A tyrosine on a helix of dihydroneopterin aldolase, a folate-pathway enzyme, sits at the centre of the site bound by this antibody Fv. Acidic side chains lie to one side of it, and an arginine, a methionine and an asparagine to the other. The structures and the direction of each binding change come from computation, with no experimental confirmation.

Target sequence: MSTSHSEAIEALLSTGGSASSLFLEGAIRHVDVGVHEHEQGSLQRVMFDIHVVVDDSRPSNDSIDQVLDYEYLVYSLDRVVAMNRPSLLETLVTRLMDEVIAPAEVLAASVSVSKLDVTDDDSRLGCTLTRVK

Starting Fv: VH: DVQLQESGPSLVKPSQTLSLTCSVTGDSITSRFWSWIRKFPGNRLEYMGFVSFSGKTYYNPSLKSRISITRDTSKNQYYLDLNSVTTEDTATYYCANLFLEYWGQGTLVTVSA VL: DIVLTQSPATLSVTPGNSVSLSCRASQSVSEYFHWYQQKSHESPRLLIKYVSQSVSGIPSRFSGSGSGTDFTLSINSVETEDFGMYFCQQDKNRPFTFGGGTKLEIK

Folding the sequences together gives this model.
């Protein structure tokens, strides 16, 4: 359980409302990222974690085209991965946050990006962004 | 490579339902979001809606009461139904993926009495 | 709805010259902005994605620039095969919208 999930729950508690959460964890993509010469032009394994807190207090007769689900998270990830190569992981995490927090029903989100090919061991290097609307 | 092909009638009478099929090859329709777009006489393009991996839909609010997008995963096809058409629905209809990278060839549908 | 306004409506050019096509959004679309070409009797073709990213199979004479609300498609040394309609498109906010188009024609 990542600290980003705990932070999303804390944001819910501070609003005093009712909400549900959706997540995509451990999604791996091959991404060209980084500033070092040995990183340029080669794809690296990057792991993504996305957690969103969604307002479930909407009326039952709301439009079905506003229903948020796992498919939106996958869409958001693949869209961000398709954009211009970022030099920094922070740029990548910010792009993904901007995408996943955009729907009106999203109250808060936590997004993590980790490079998996940093060293010869199982070390990971990444950053996390948490945002409350 | 992904290919899309629209099919359906070229002439529909007012008040009827316009029904089109998009046949997809080179990919499973459950692996992507799929869209319908139309182009009116005078070169105005309108994004109509999409269907998701699991069959959930989004419709342009301008069409919401009249549009239905469905699919048949066993035939690898998805469909457009536009109800209660008028002559203003005369357009070339295209199927495409969500990111509008792959487009069908388009099919002209004329609505007239 | 985000309105995309393209200018000019028609652009006449002699092959070999360079041109720029303009598109303005009624509010920021960030980088969620794309250019399409449509020749007579053909489907739209993606030319430039995310403001300035090249697309496989598109000649390098096509390039995009801009940010936020103001965007430009540049065609360096127009060829006769480039004549047709050009559309901008945003997918930042639903409904996704297109510009009204610029017709590129021979002078």
């Amino acid at each position: 359980m990542s600290t980003s999930h705990s932070e999303a729950i804390e944001a819910l508690l501070s609003t005093g409302g009712s909400a549900s959460s959706l997540f995509l964890e451990g999604a791996i993509r091959h991404v060209d990222v980084g500033v070092h010469e040995h990183e340029q032009g080669s794809l690296q394994r990057v792991m993504f974690d996305i957690h969103v807190v969604v307002d479930d207090s909407r009326p039952s007769n709301d439009s079905i085209d506003q229903v948020l689900d796992y498919e939106y998270l996958v869409y958001s990830l693949d869209r961000v991965v398709a954009m211009n190569r970022p030099s920094l992981l922070e740029t990548l995490v910010t792009r993904l946050m901007d995408e996943v927090i955009a729907p009106a029903e999203v109250l808060a989100a936590s997004v993590s990006v980790s490079k998996l090919d940093v060293t010869d061991d199982d070390s990971r290097l990444g950053c996390t962004l948490t945002r409350v609307k | 490579d992904v290919q899309l092909q629209e099919s359906g009638p070229s002439l529909v009478k007012p008040s009827q339902t316009l029904s089109l099929t998009c046949s997809v090859t080179g990919d499973s329709i459950t692996s992507r979001f799929w869209s319908w777009i139309r182009k009116f006489p005078g070169n105005r393009l309108e994004y109509m809606g999409f269907v998701s991996f699991s069959g959930k839909t989004y419709y342009n609010p301008s069409l919401k009461s009249r549009i239905s997008i469905t699919r048949d995963t066993s035939k690898n096809q998805y469909y457009l139904d536009l109800n209660s058409v008028t002559t203003e629905d005369t357009a070339t209809y295209y199927c495409a993926n969500l990111f509008l990278e792959y487009w069908g060839q388009g099919t002209l549908v004329t609505v007239s009495a | 709805d985000i309105v995309l306004t393209q200018s000019p409506a028609t652009l006449s050019v002699t092959p070999g010259n360079s041109v720029s096509l303009s598109c303005r959004a009624s509010q920021s679309v960030s980088e969620y902005f794309h250019w399409y070409q449509q020749k007579s009797h053909e489907s739209p073709r993606l030319l430039i994605k995310y403001v300035s990213q090249s697309v496989s199979g598109i000649p390098s004479r096509f390039s995009g620039s801009g940010s936020g609300t103001d965007f430009t498609l540049s065609i360096n040394s127009v060829e006769t095969e480039d004549f047709g309609m050009y559309f901008c498109q945003q997918d930042k906010n639903r409904p996704f919208t297109f510009g009204g188009g610029t017709k590129l024609e021979i002078k």

Heavy- and light-chain residues carry the prefixes H: and L:, and target residues have none. Numbering runs sequentially along each chain and follows no antibody scheme.

At the start, H:Phe33, H:Leu98 and H:Phe99 surround the central Tyr75, while CDR-H2 meets Glu71 and Asp69. L:Asp91 pairs with Arg79, and CDR-L2 rests against Ala82, Met83 and Asn84. Each variant is built on and compared with the reference, the best design up to that point.

## Variant 1: CDR-H2 and CDR-L2

With H:p.Phe53Arg/L:p.Tyr50Gln, predicted binding is stronger than for the starting design. H:Phe53 lies against Glu71 and Val74 and makes a backbone hydrogen bond to Glu71. Arginine gives up the Glu71 contacts but still covers Val74, and its charged tip forms a salt bridge with Asp78, despite the like charge of nearby Arg29.

In CDR-L2, L:Tyr50 rests on Ala82 and Met83. Glutamine keeps the Met83 contact and hydrogen-bonds to the backbone of Asn84. Both changes trade an aromatic ring for a flexible side chain that finds a polar partner, so either could account for the gain. Both carry forward into the new reference.

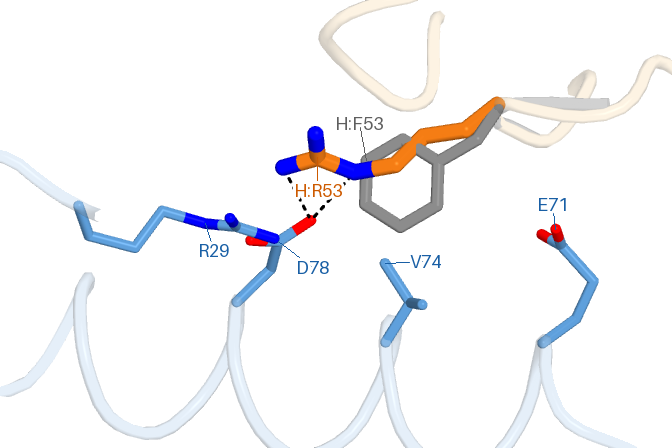
H:p.Phe53Arg near Arg29, Glu71, Val74 and Asp78, with the earlier binder overlaid on the new pose, the old side chain in gray, the new in orange and target residues in blue. In every panel, a dashed line is a polar contact in that particular model; the discussion ignores those that don't recur across predictions.

## Variant 2: CDR-L1 and CDR-L2

L:p.Glu31Tyr/L:p.Gln50Gly scores below the reference. L:Glu31 has no consistent partner in the reference, and tyrosine there reaches Asn84. Glycine at L:50, however, only grazes Asn84, losing both the Met83 packing and the hydrogen bond. Neighbouring L:Lys49 and L:Gln53 also lose their hydrogen bonds to the Ala82 backbone and Asn84. The thinning of this polar network probably outweighs the new contacts, including some in CDR-H2. Neither change is kept.

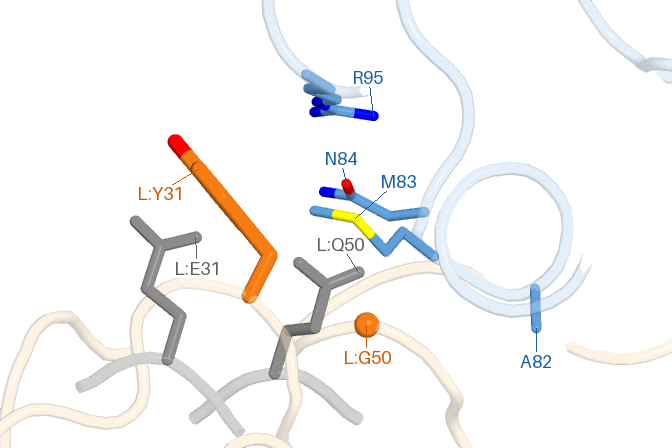
L:p.Glu31Tyr/L:p.Gln50Gly beside Ala82, Met83, Asn84 and Arg95.

## Variant 3: neighbours in CDR-L2

L:p.Gln53Asn/L:p.Ser54Leu is predicted to stabilize the complex. Asparagine at L:53 packs against Asn84 and hydrogen-bonds to it, just as glutamine does, and L:54 makes no lasting target contact as either serine or leucine. Elsewhere, H:Phe99 gains a contact with Ala82. A shorter amide may hold the same bond with less loss of freedom, but the contacts do not really explain the gain. This variant becomes the reference.

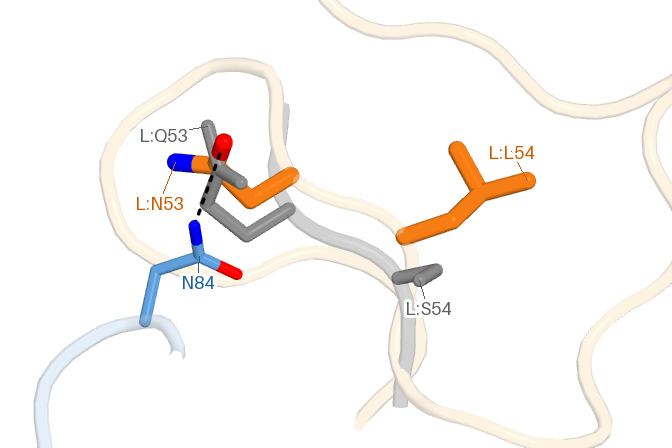
L:p.Gln53Asn/L:p.Ser54Leu next to Asn84.

## Variant 4: position 53 of each chain

Predicted binding is much weaker for H:p.Arg53Tyr/L:p.Asn53Gln. Tyrosine at H:53 lies on Glu71 and Val74, as the original phenylalanine does. It avoids the like-charge approach to Arg29 but offers no positive charge to this otherwise acidic helix face. The longer L:Gln53 moves from Asn84 to Arg85, and L:Gln50 loses its bond to the Asn84 backbone. Both ends of the interface are disturbed, so the loss cannot be assigned to one change. The reference stands.

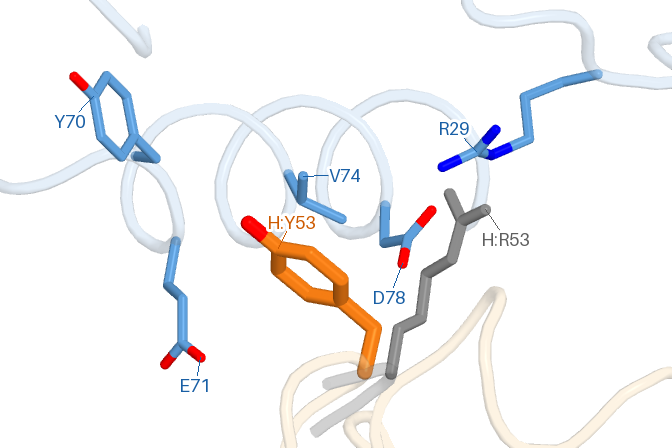
H:p.Arg53Tyr among Arg29, Tyr70, Glu71, Val74 and Asp78.

## Variant 5: neighbours in CDR-H2

H:p.Arg53Tyr/H:p.Ser54Arg scores far below the reference. H:Tyr53 again covers Glu71 and Val74. Arginine at H:54 leans on Tyr70 and Glu71 without forming a salt bridge, and the serine's hydrogen bond to Glu71 disappears. H:Arg32 now pairs with Asp78, close to Arg29, but this does not rescue the variant. Moving the charge along the loop seems a poor substitute for arginine at H:53 with a small hydrogen-bond donor beside it. Both changes are dropped.

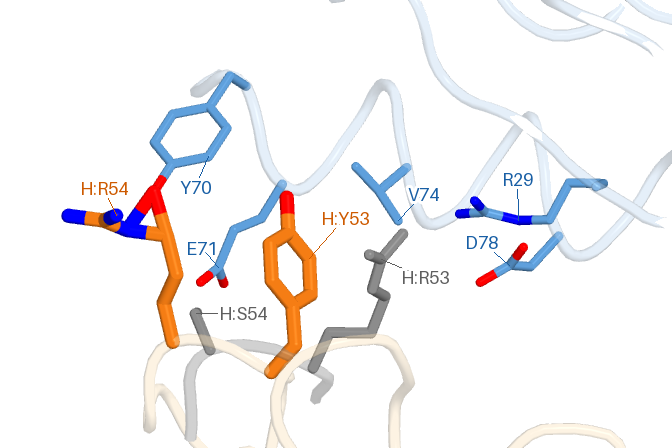
H:p.Arg53Tyr/H:p.Ser54Arg with Arg29, Tyr70, Glu71, Val74 and Asp78.

## Variant 6: CDR-H2 and CDR-L3

H:p.Ser52His/L:p.Arg94Trp is predicted to diminish binding sharply. In the reference, H:Ser52 hydrogen-bonds to Glu71 and L:Arg94 only brushes Tyr75. The variant cannot be placed reliably on the target, so its contacts are unknown. An imidazole ring may be too bulky for the serine's position against the helix, although the tryptophan could also contribute. The reference is unchanged.

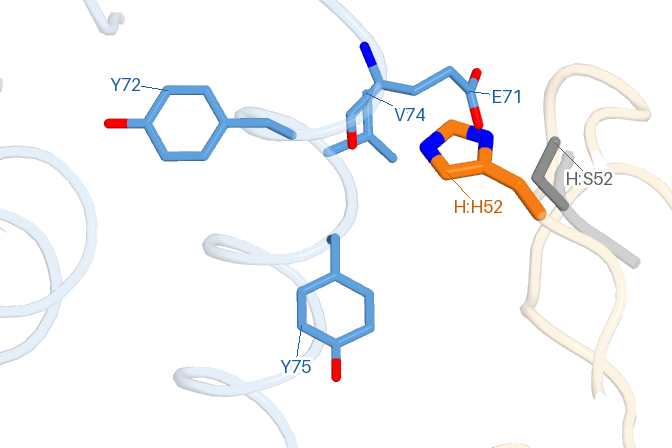
H:p.Ser52His, overlaid on the reference pose, near Glu71, Tyr72, Val74 and Tyr75.

## Variant 7: CDR-H1 and CDR-L1

H:p.Phe33Val/L:p.Tyr32Asp is predicted to destabilize the complex severely. In the reference, H:Phe33 covers Val74 and Tyr75, while L:Tyr32 lies along Arg79 and hydrogen-bonds to Glu99. No trustworthy binding geometry emerges for the variant. Valine would supply much less hydrophobic surface, and aspartate would replace a ring with a negative charge near Glu99. Either could be costly, and neither is retained.

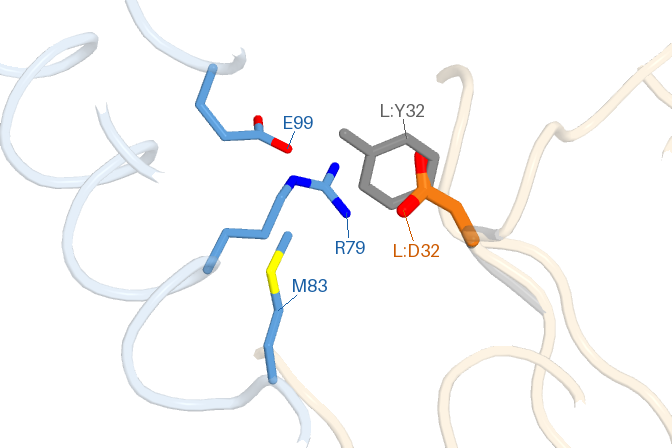
L:p.Tyr32Asp, overlaid on the reference pose, near Arg79, Met83 and Glu99.

## Variant 8: H:33 and L:32 again

With H:p.Phe33Tyr/L:p.Tyr32Gly, predicted binding is far weaker, and the placement is again uncertain. Glycine leaves no side chain to lie along Arg79 or reach Glu99. Tyrosine preserves the ring at H:33 but adds a hydroxyl that may be hard to accommodate beside Val74 and Tyr75. As both positions change together, this does not show that H:Tyr33 alone is harmful. The reference stays.

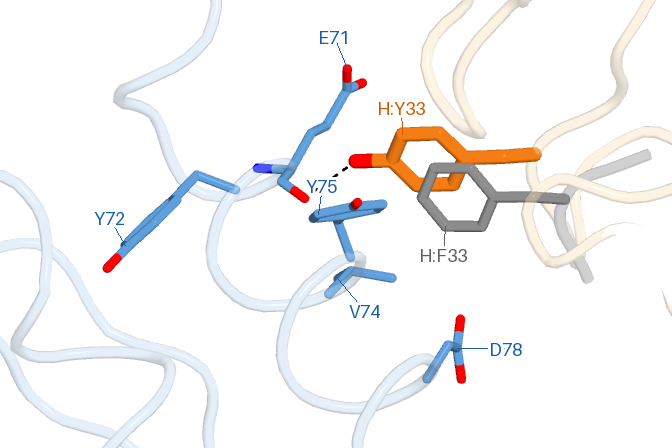
H:p.Phe33Tyr beside Glu71, Tyr72, Val74, Tyr75 and Asp78.

## Variant 9: H:57 and L:94

H:p.Thr57Pro/L:p.Arg94Phe is predicted to boost binding. Neither threonine nor proline at H:57 has a steady partner on the target. At L:94, a marginal contact between arginine and Tyr75 gives way to a hydrogen bond from the phenylalanine's backbone to Asp65. L:Phe96 settles against Tyr75, while H:Phe50 leaves Tyr75 and H:Phe99 leaves Ala82.

A backbone bond does not require a particular side chain, so the benefit may come from reseating CDR-L3 or from removing a poorly paired charge. Both changes enter the reference.

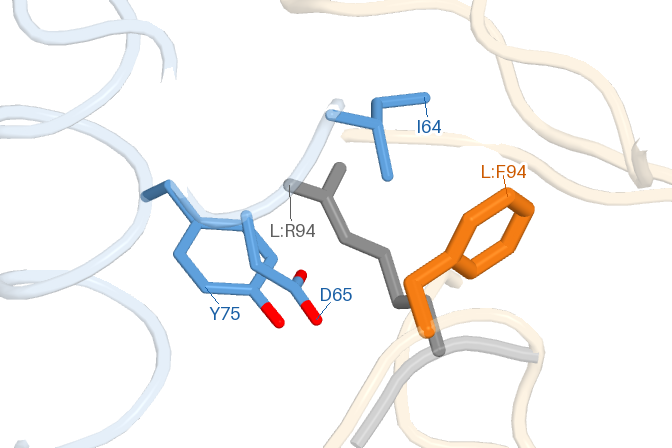
L:p.Arg94Phe with Ile64, Asp65 and Tyr75.

## Variant 10: H:53 and L:50

H:p.Arg53Tyr/L:p.Gln50Tyr scores below the reference. Aromatic rings return to both positions altered in variant 1, and so does the earlier packing: H:Tyr53 on Glu71 and Val74, and L:Tyr50 on Ala82 and Met83. The Asp78 salt bridge and the bond from L:50 to the Asn84 backbone are lost. L:Lys49 and L:Asn53 also stop packing on Asn84, and the latter bonds to Arg85. Together with variant 1, this suggests that polar pairing is worth more here than ring surface. The changes are discarded.

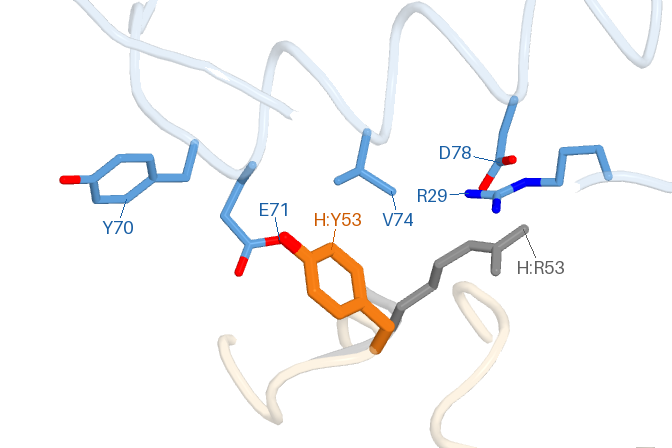
H:p.Arg53Tyr facing Arg29, Tyr70, Glu71, Val74 and Asp78.

## Variant 11: both flanks of CDR-H2

A large drop in predicted binding follows H:p.Ser52Phe/H:p.Tyr58Leu. Phenylalanine at H:52 presses on Glu71 and Tyr75 but cannot supply the serine's hydrogen bond. H:Phe99 and L:Phe96 both lose Tyr75, as though the new ring crowds the centre of the site. Leucine at H:58 gives up the tyrosine's packing on Ile64 and only skims Ser63 and Val67. As in variant 6, a ring at H:52 accompanies a large loss, though again with a second change present. The reference holds.

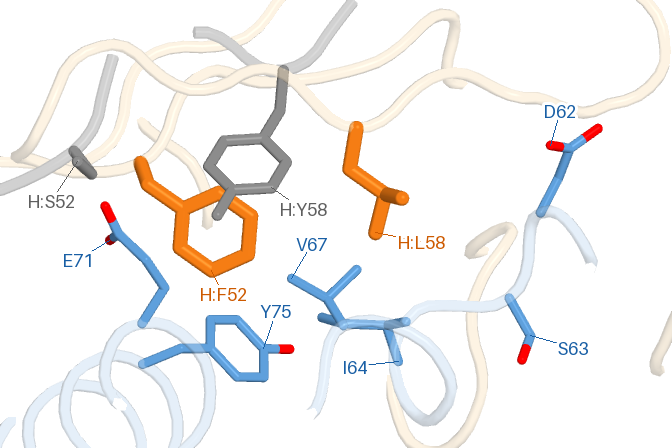
H:p.Ser52Phe/H:p.Tyr58Leu near Ser63, Ile64, Val67, Glu71 and Tyr75.

## Variant 12: CDR-L1 and CDR-L3

L:p.Glu31Asp/L:p.Phe94Trp leaves predicted binding essentially unchanged. Neither acid at L:31 engages the target consistently. Tryptophan at L:94 keeps the backbone bond to Asp65 and adds packing on Ser63 and Ile64, with no evident benefit. Its acceptance here points to H:His52 as the likelier cause of the loss in variant 6. The variant is not adopted.

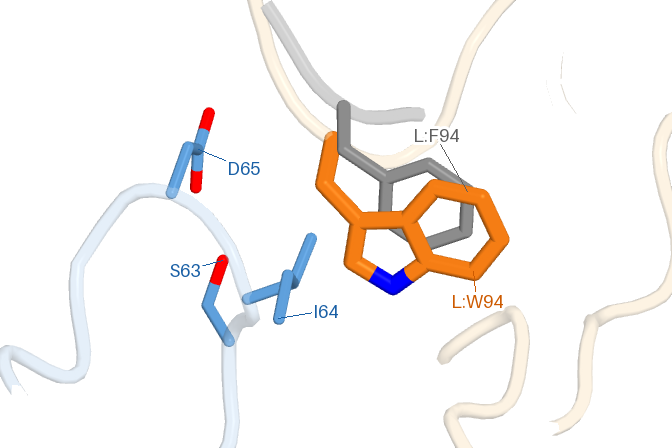
L:p.Phe94Trp against Ser63, Ile64 and Asp65.

## Variant 13: H:58 and L:53

Predicted binding is weaker with H:p.Tyr58Trp/L:p.Asn53Arg. Tryptophan extends the H:58 contact from Ile64 to Ser63 and Val67. Arginine at L:53 still lies against Asn84, but its hydrogen bond goes to the Met83 backbone instead. L:Lys49 stops packing on Asn84, and L:Tyr32 shifts its packing from Glu99 to Met83. The long arginine may unsettle the light-chain contacts by more than the larger ring adds. Neither change carries forward.

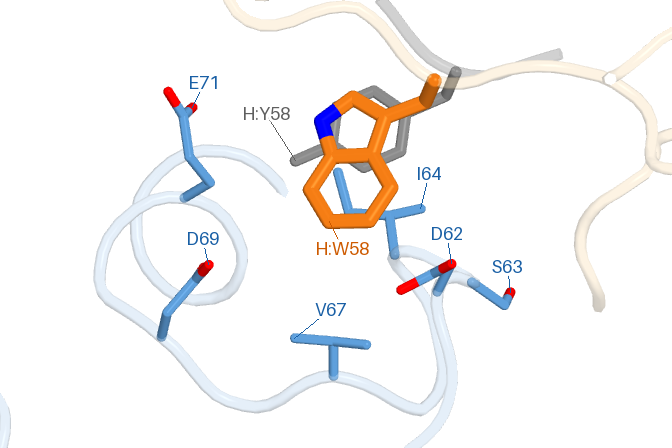
H:p.Tyr58Trp near Ser63, Ile64, Val67, Asp69 and Glu71.

## Variant 14: H:53 and H:58

H:p.Arg53Leu/H:p.Tyr58Gly is predicted to destabilize the complex markedly. Leucine at H:53 packs on Glu71 and Val74 and makes a backbone bond to Glu71, but cannot pair with Asp78. Glycine at H:58 loses Ile64. The Fv shifts on the target, pulling L:Phe96 off Tyr75 and ending the packing of L:Tyr32 on Glu99. H:Arg32 takes over Asp78, close to Arg29, and as in variant 5 this fails to compensate. The two original side chains may help hold the Fv's orientation, and both stay.

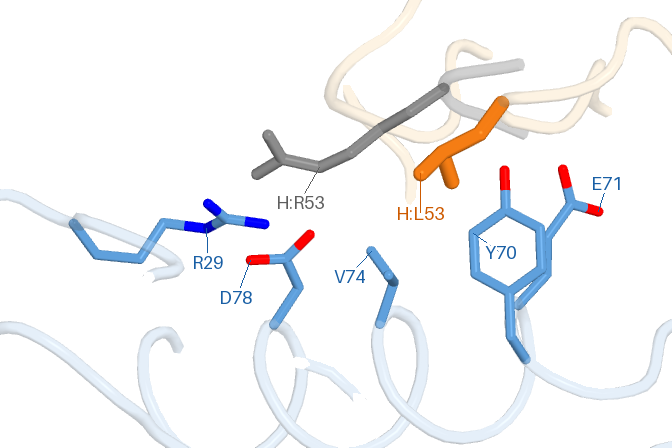
H:p.Arg53Leu with Arg29, Tyr70, Glu71, Val74 and Asp78.

## Variant 15: H:57 and L:94 again

H:p.Pro57Thr/L:p.Phe94Leu scores about level with the reference. H:57 remains out of contact. Leucine at L:94 loses the backbone bond to Asp65 and just reaches Tyr75, while L:Phe96 leaves that residue. New contacts from H:Phe99 and H:Glu101 to Ala82, and from L:Lys49 to the Met83 backbone, may compensate.

Neither the proline nor the Asp65 bond therefore seems essential. The gain in variant 9 more plausibly comes from replacing L:Arg94 with a hydrophobic residue. The reference is retained.

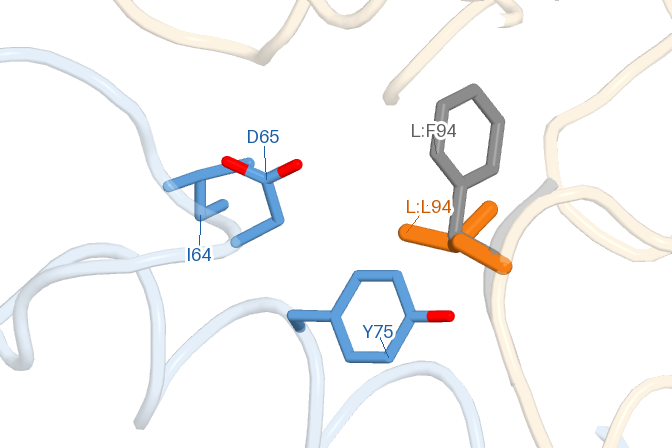
L:p.Phe94Leu beside Ile64, Asp65 and Tyr75.

## Variant 16: CDR-H3 and CDR-L1

H:p.Leu98Val/L:p.Tyr32Met has no clear effect on predicted binding. Valine at H:98 packs on Tyr75 as leucine does. Methionine at L:32 keeps the Arg79 contact but loses Glu99. H:Phe99 gains Ala82, while L:Lys49 and L:Gln50 lose contacts with Asn84 and L:Phe96 leaves Tyr75. Set beside variants 7 and 8, this suggests that covering Arg79 matters more at L:32 than bonding to Glu99. The changes are not kept.

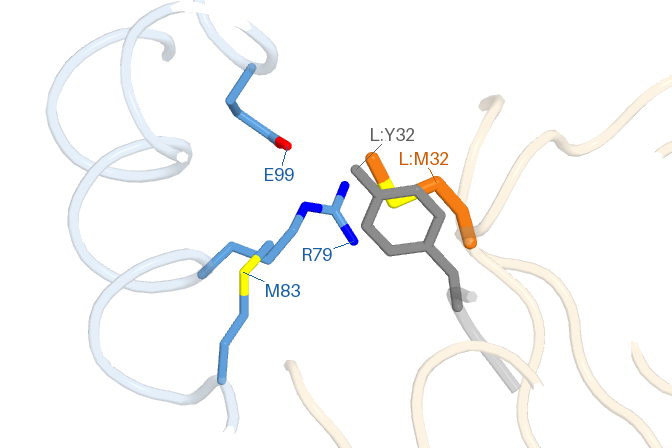
L:p.Tyr32Met near Arg79, Met83 and Glu99.

## The resulting design

The best design overall is variant 9, which carries H:p.Phe53Arg/H:p.Thr57Pro/L:p.Tyr50Gln/L:p.Gln53Asn/L:p.Ser54Leu/L:p.Arg94Phe. Its predicted binding is much stronger than that of the starting Fv, and the modelled interface is of moderate confidence.

Final Fv: VH: DVQLQESGPSLVKPSQTLSLTCSVTGDSITSRFWSWIRKFPGNRLEYMGFVSRSGKPYYNPSLKSRISITRDTSKNQYYLDLNSVTTEDTATYYCANLFLEYWGQGTLVTVSA VL: DIVLTQSPATLSVTPGNSVSLSCRASQSVSEYFHWYQQKSHESPRLLIKQVSNLVSGIPSRFSGSGSGTDFTLSINSVETEDFGMYFCQQDKNFPFTFGGGTKLEIK

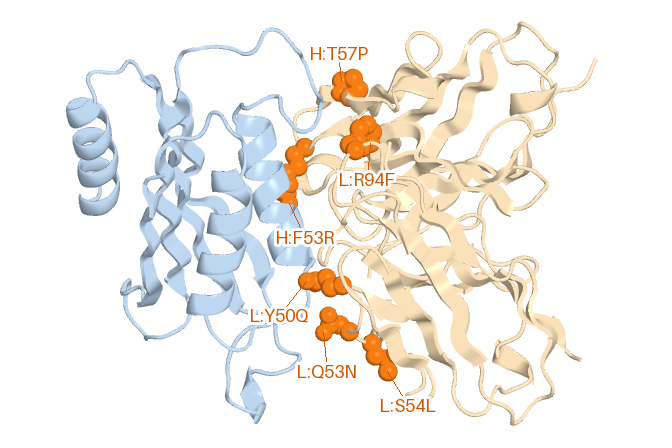
The final complex, with the target in pale blue, the Fv in pale orange and side chains that differ from the start as orange spheres.

## What the target asks for

At the centre, the predictions favor hydrophobic cover for Val74 and Tyr75 from H:Phe33, H:Phe99, L:Phe96 and an aliphatic residue at H:98. Arg79 pairs with L:Asp91 and appears to need a sizeable uncharged side chain at L:32, such as tyrosine or methionine.

Along the acidic face, they favor small hydroxyl side chains at H:52 and H:54 for Glu71, and arginine at H:53 to cross Val74 toward Asp78. H:Lys56 pairs with Asp69, and tyrosine suits H:58 against Ile64. The loop around Met83 and Asn84 is best served by amides, with glutamine at L:50 and asparagine at L:53. At L:94, phenylalanine, tryptophan and leucine all appear acceptable.

The predictions disfavor rings at H:52, loss of the charge at H:53, glycine at L:32, L:50 or H:58, and longer side chains at L:53. Each of these is seen only alongside a second change, so the warnings are inferences. Extra packing alone is an unreliable guide, especially when it displaces a salt bridge or hydrogen bond.